The target was an unannotated protein from an Actinomycetes bacterium, possibly a single domain of it: MELRQGPPQLGSSQVRGRGLLVAMTIEQIFDTLAVRLISENVSGLSLKINWHFTDMSGTADERWLLGLSHRTLYSVQGRNDEKAQATLTMARSTLISIIIQETTFLDEIGKGSIVIDGDATALLTIFGNLDAFPNSFNIVEP

The starting binder was a nanobody (VHH): DVQLQESGGGLVQAGGSLRLSCAASGSTLTNSYVGWWRQAPGKEREFVARINNGGKITLADSVKGRFTISIDSAENTLALQMNRLKPEDTAVYYCFALNKHPYWGQGTQVTVSS

In silico complex, binder last:
């Protein structure tokens, strides 16, 4: 009756990590990006990216602003800024898959799972200056 | 590996036209995020025109009504038709494509004489 107790623990760290990260709020996810920012590489930069999460429609999480200012990443729930350099349209679940390293941001752009409206080079500036450490909490750690 | 090669730059009188072309090898431009940027002497590189990876076309305000961007999927080329050129359009024009990786061309010089 092992099926009644849930799936086998095959790939358990990967499965356990995804479950924990699926429970993370979008704010917590963006906070992990902020920790990874290599601040010396972004001196003098001011960039804003709107995020539209298609699987969060009708909720407060449908739209977020992620900004870079004074060498710091910040986020604002429910904000869409007309002066932002780009808007990303994607599922929150796609963002989770990227953070746990099941896929990459660039791969999902290539598949069309992420649609970029605006200046893609601004996105590359932000993501190109993140620390190489995994931003997915490796989640087996509380 | 993707390579982008621009062509079609040159010297043209104000009011004239040029057509830039960007040939891609190693990746398909259709459904990619593609576009043109330019850099004038003493200025930062600036956006000119793009087709995003959903097919939406956007042009910079300074070139709206004068420039047209398109993809020829059969030849796998990105084109920029530039009409009613002005001296302030003088710049090196760069092709850009984003699929699984970002790629820039080496640039082609456009010079518009008054």
């Amino acid at each position: 009756m092992e099926l009644r107790q849930g799936p086998p623990q095959l790939g358990s760290s990967q499965v356990r990590g995804r479950g924990l990260l699926v429970a993370m709020t979008i704010e917590q996810i963006f906070d992990t990006l902020a920790v990874r920012l290599i601040s010396e590489n972004v001196s003098g930069l001011s960039l804003k990216i709107n995020w539209h999460f298609t699987d969060m429609s009708g909720t407060a999480d449908e739209r977020w602003l992620l900004g870079l200012s004074h060498r710091t990443l910040y986020s604002v729930q429910g904000r869409n800024d007309e002066k932002a350099q780009a808007t990303l349209t994607m599922a929150r679940s796609t963002l989770i898959s990227i953070i746990i390293q099941e896929t990459t941001f660039l791969d999902e752009i290539g598949k069309g799972s992420i649609v970029i409206d605006g200046d893609a080079t601004a996105l590359l500036t932000i993501f190109g200056n993140l620390d190489a450490f995994p931003n997915s909490f490796n989640i087996v750690e509380p | 590996d993707v390579q982008l090669q621009e062509s079609g730059g040159g010297l043209v009188q104000a009011g004239g036209s040029l057509r830039l072309s960007c040939a891609a090898s190693g990746s398909t431009l259709t459904n990619s995020y593609v576009g043109w940027w330019r850099q004038a002497p003493g200025k930062e590189r600036e956006f000119v025109a793009r087709i995003n990876n959903g097919g939406k076309i956007t042009l910079a305000d300074s070139v709206k009504g004068r420039f047209t961007i398109s993809i020829d999927s059969a030849e796998n080329t990105l084109a920029l038709q530039m009409n009613r050129l002005k001296p302030e359009d003088t710049a090196v024009y760069y092709c850009f494509a984003l699929n699984k990786h970002p790629y820039w061309g080496q640039g082609t010089q456009v010079t518009v004489s008054s």

Residues were numbered sequentially along each chain, not by an antibody scheme. All structures and outcomes were computed, and none was checked by experiment.

The site comprised a target strand (V115 to D117), its flanking loops, and helical residues including L106, I109, A120, T121 and L124. Binder residues Y33 in CDR1 and R50, N52 and N53 in CDR2 hydrogen-bonded to the target backbone, while CDR3 and the framework tryptophans W37 and W104 lay against the helical residues. Each mutant was made from, and compared with, the best design so far, called the incumbent.

The first mutant, R50G, removed a binder arginine that rested on target G118 and hydrogen-bonded to its backbone. Predicted affinity decreased. No reliable binding mode emerged, possibly because glycine had no side chain with which to keep that bond.

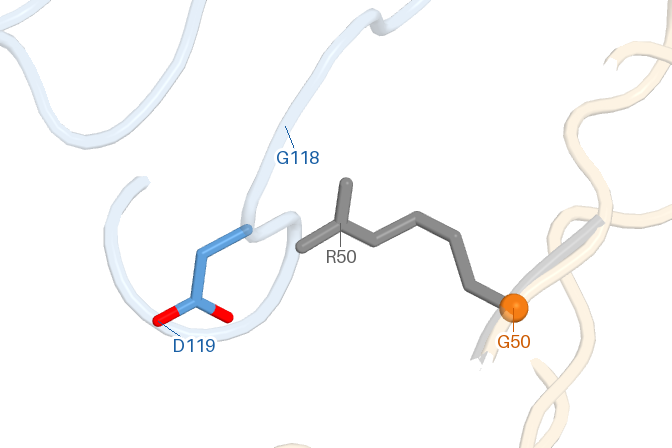
R50G overlaid on the incumbent's pose near target G118 and D119, with the old side chain in gray, the new residue in orange and target residues in blue. Here and below, any dashes link polar atoms that lie close in one sampled model; the text counts only contacts that most of the models share.

K56R replaced the CDR2 lysine that formed a salt bridge with target D117. This mutant was a poorer predicted binder and could not be placed with confidence. Because arginine retained the positive charge, charge alone seemed insufficient here.

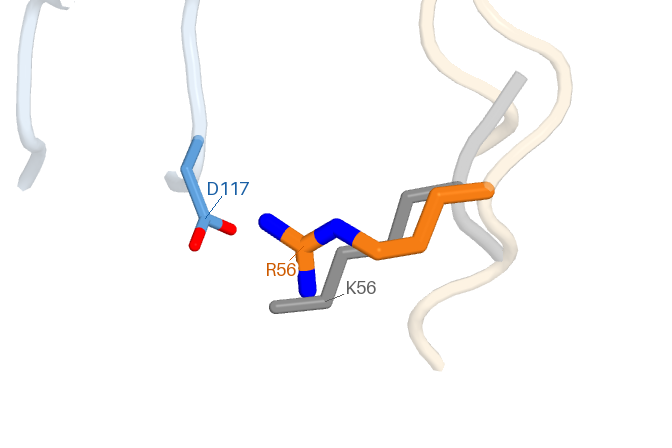
K56R overlaid on the incumbent's pose, beside target D117.

R50S put serine in place of the arginine that contacted target G118. Predicted affinity increased greatly, and the mutant became the incumbent. S50 kept the backbone hydrogen bond, while binder W37 gained packing and a hydrogen bond with target D119, and binder F47 met G118. Binder N53 lost its bond to target I116, and CDR3 residues F96 and P102 left target L124. A short polar side chain probably let the framework approach the target loop without sacrificing the bond to G118.

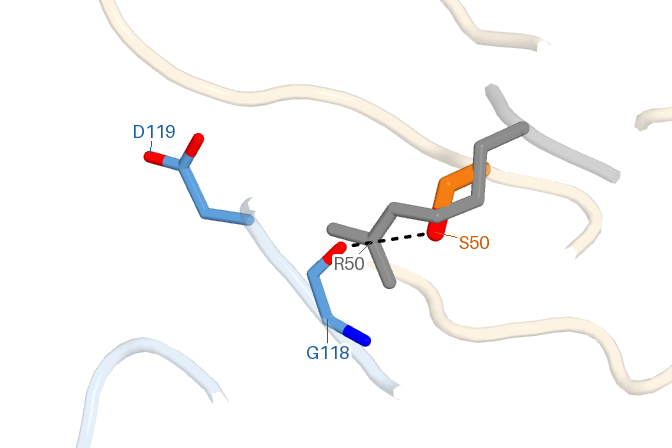
R50S with target G118 and D119.

S50N exchanged the new serine, bonded to the backbone of target G118, for a larger amide. The change was computed to be unfavorable. N50 only grazed target I116 and G118, suggesting that the bond depended on the reach and geometry of the polar group.

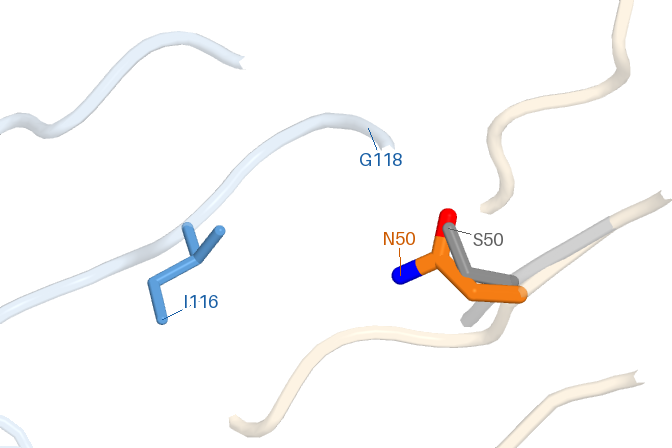
S50N with target I116 and G118.

Y33F removed the hydroxyl from a binder tyrosine that lay against target I116 and A120 and hydrogen-bonded to the backbone of G118 and A120. Predicted affinity fell sharply. The nanobody adopted a different pose, with F33 against target L106 and L124. The hydroxyl had probably anchored the original orientation.

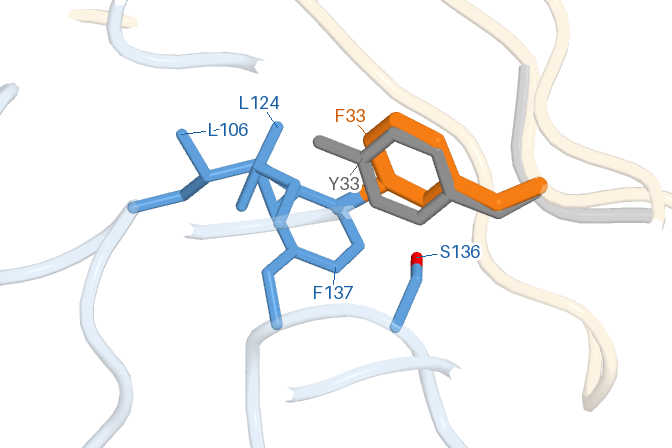
Y33F with target L106, L124, S136 and F137, with the incumbent superimposed on the mutant's pose.

In CDR3, L98V shortened a leucine that touched target L106 and I109. The result was a far poorer predicted binder with no dependable pose. Valine, though also hydrophobic, may have lacked the reach to cover this helical patch.

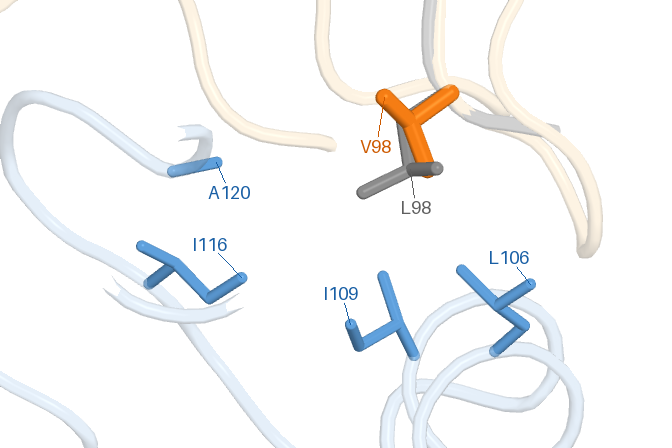
L98V overlaid on the incumbent's pose, with target L106, I109, I116 and A120.

K56Y substituted an aromatic ring for the lysine paired with target D117. This was computed to be strongly unfavorable, and the arrangement of the complex was uncertain. A bulky, neutral ring presumably suited the aspartate less well than a flexible chain ending in an amine.

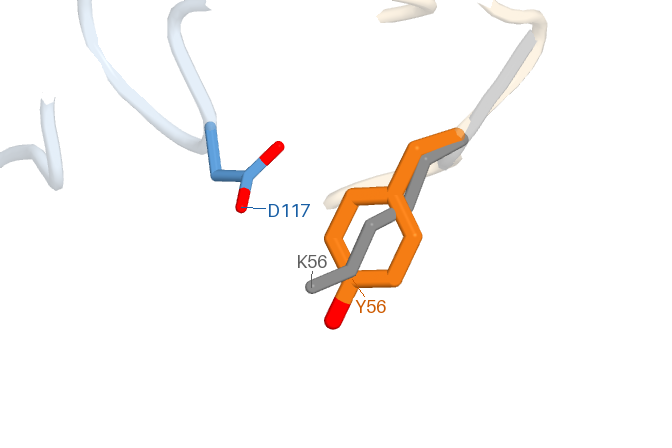
K56Y overlaid on the incumbent's pose, beside target D117.

N53K replaced a CDR2 asparagine that hydrogen-bonded to the backbone of target I109. A large decrease in predicted affinity followed. No convincing pose was found, perhaps because lysine was too long to sit where the compact amide met the backbone.

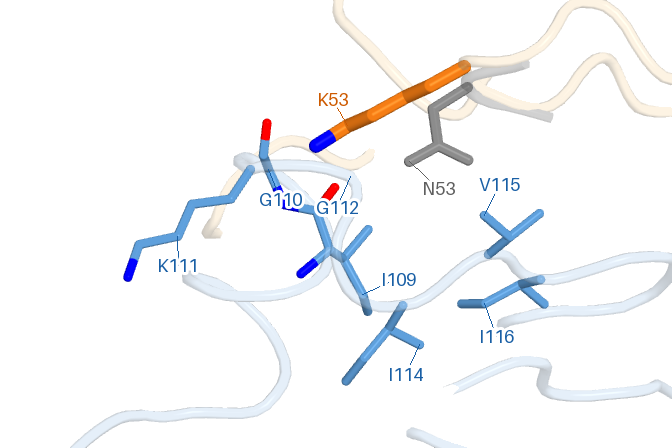
N53K overlaid on the incumbent's pose, with target I109 to G112 and I114 to V115 and I116.

N52G removed a CDR2 side chain that hydrogen-bonded to target D117 and the backbone of I116. The mutant was a better predicted binder and became the incumbent, now carrying R50S and N52G. G52 made little contact, and binder K56 lost its salt bridge. However, binder N53 regained its bond to the I116 backbone, and binder Y33 settled against target G118. Extra room or flexibility at position 52 may have let these residues fit better, outweighing the lost bonds.

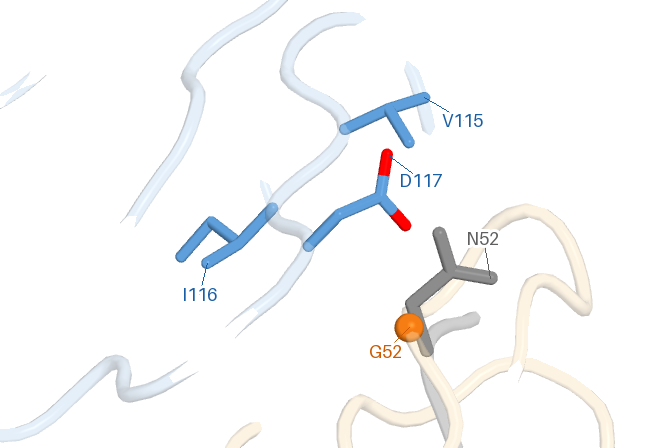
N52G with target V115, I116 and D117.

N99Y enlarged a CDR3 residue that only brushed target L106, I109 and G110. Predicted affinity was essentially unchanged, and the incumbent was retained. The tyrosine found no consistent contact with the target, which suggested a peripheral position.

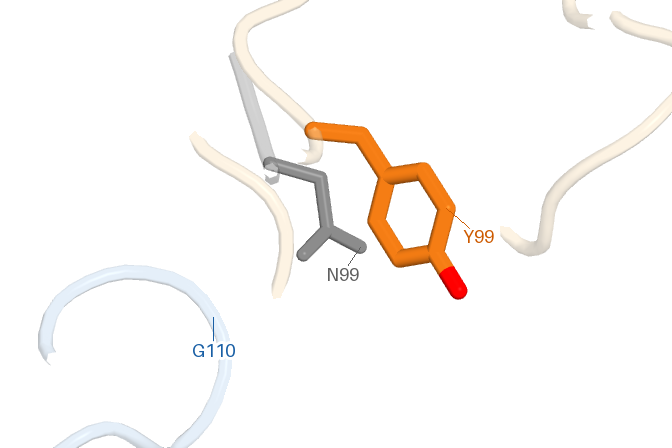
N99Y with target G110.

G52F placed a large ring at the glycine that lightly touched target I116 and D117. The change was computed to be highly unfavorable and left no trustworthy pose. Together with N52G, this suggested that space beside the target strand was limited.

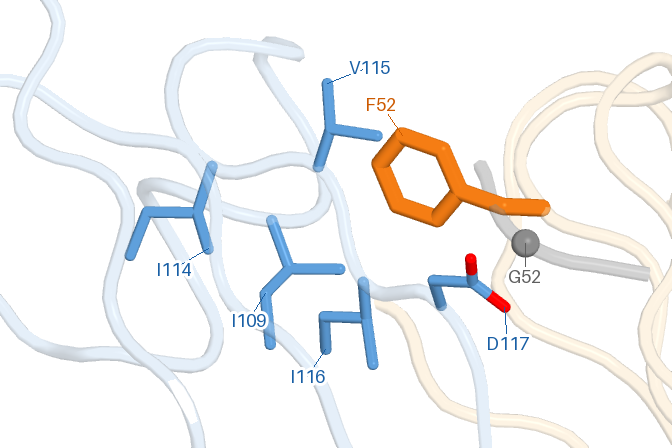
G52F with target I109 and I114 to D117.

K56E reversed the charge of the lysine, which still rested against target D117. Predicted affinity decreased steeply, and the binder could not be positioned reliably. Repulsion between the two carboxylates was a plausible cause, even though the incumbent lacked the salt bridge.

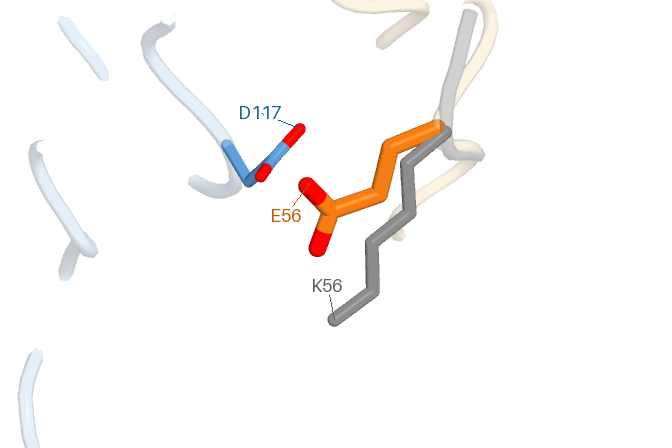
K56E overlaid on the incumbent's pose, beside target D117.

N53P replaced an asparagine that by now touched target V115 and hydrogen-bonded to the backbone of I109, I114 and I116. This mutant was a much poorer predicted binder, without a well-defined pose. Proline could not donate hydrogen bonds and may also have distorted CDR2.

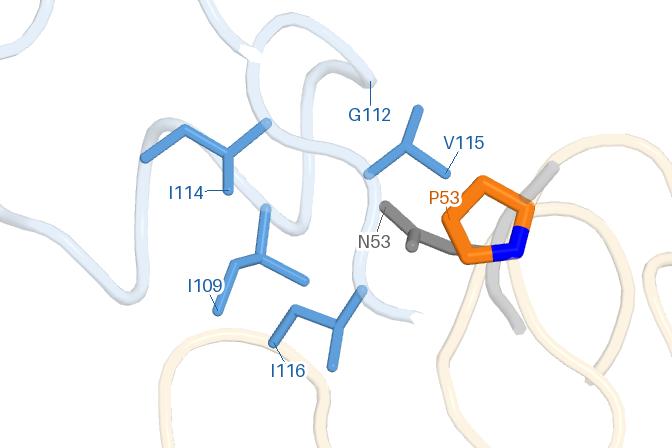
N53P overlaid on the incumbent's pose, with target I109, G112 and I114 to I116.

N53S offered a small hydroxyl in place of the same amide, bonded to target I109, I114 and I116. Predicted affinity decreased. S53 made only marginal contact with target V115 and I116, probably because serine was too short to bridge the backbone groups.

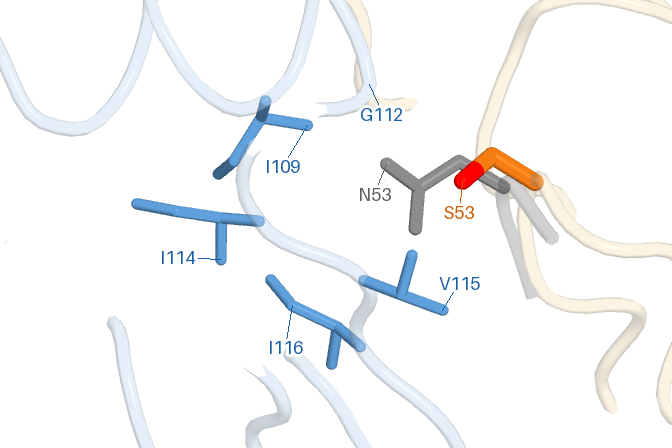
N53S with target I109, G112 and I114 to I116.

S50G removed the binder hydroxyl that bonded to the backbone of target G118. It was computed to be very unfavorable, and no credible pose remained. As with R50G, the likely loss was that bond, implying that small size alone did not explain the benefit of serine.

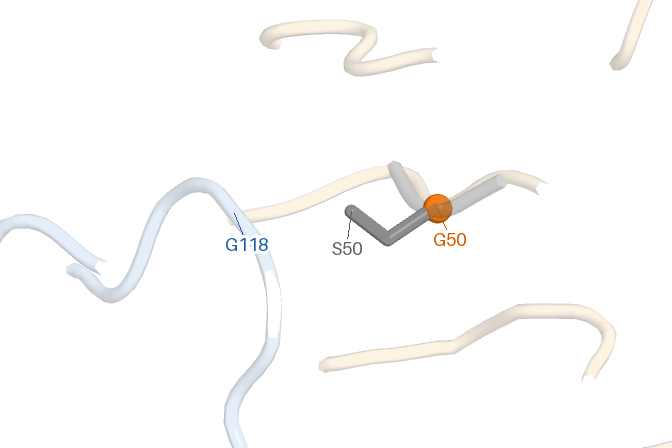
S50G overlaid on the incumbent's pose, beside target G118.

N53M introduced a hydrophobic chain where the asparagine bonded to target I109, I114 and I116. Predicted affinity dropped by a wide margin. M53 lay against target I109 and G112 but made none of the hydrogen bonds, and packing apparently could not compensate.

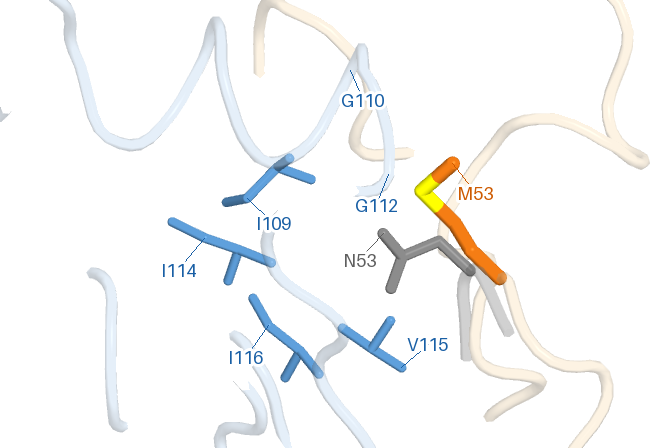
N53M with target I109, G110, G112 and I114 to I116.

The best design carried R50S and N52G, had a confidently modelled interface, and was a far better predicted binder than the starting nanobody: DVQLQESGGGLVQAGGSLRLSCAASGSTLTNSYVGWWRQAPGKEREFVASIGNGGKITLADSVKGRFTISIDSAENTLALQMNRLKPEDTAVYYCFALNKHPYWGQGTQVTVSS

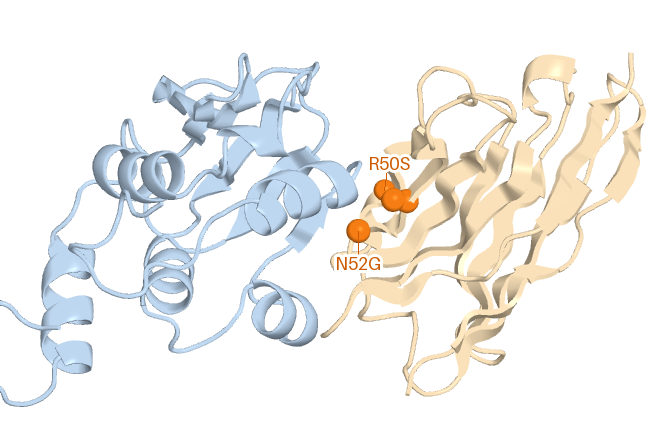
The final complex, with the target in pale blue, the binder in pale orange and the changes R50S and N52G as orange spheres.

Overall, the predictions favored a binder that met the target's exposed backbone with precisely sized polar side chains. These were tyrosine at binder position 33 for target G118 and A120, serine at 50 for G118, and asparagine at 53 for I109, I114 and I116. They also favored glycine at 52 beside the strand, lysine at 56 against target D117, and leucine at 98 against target I109. Binder W37, F47, T58 and W104 completed the interface around target G118, D119 and T121, although none was varied. The predictions argued against removing the hydroxyl at 33 or 50, placing larger side chains at 50 or 52, shortening L98, and every replacement tried for N53 or K56.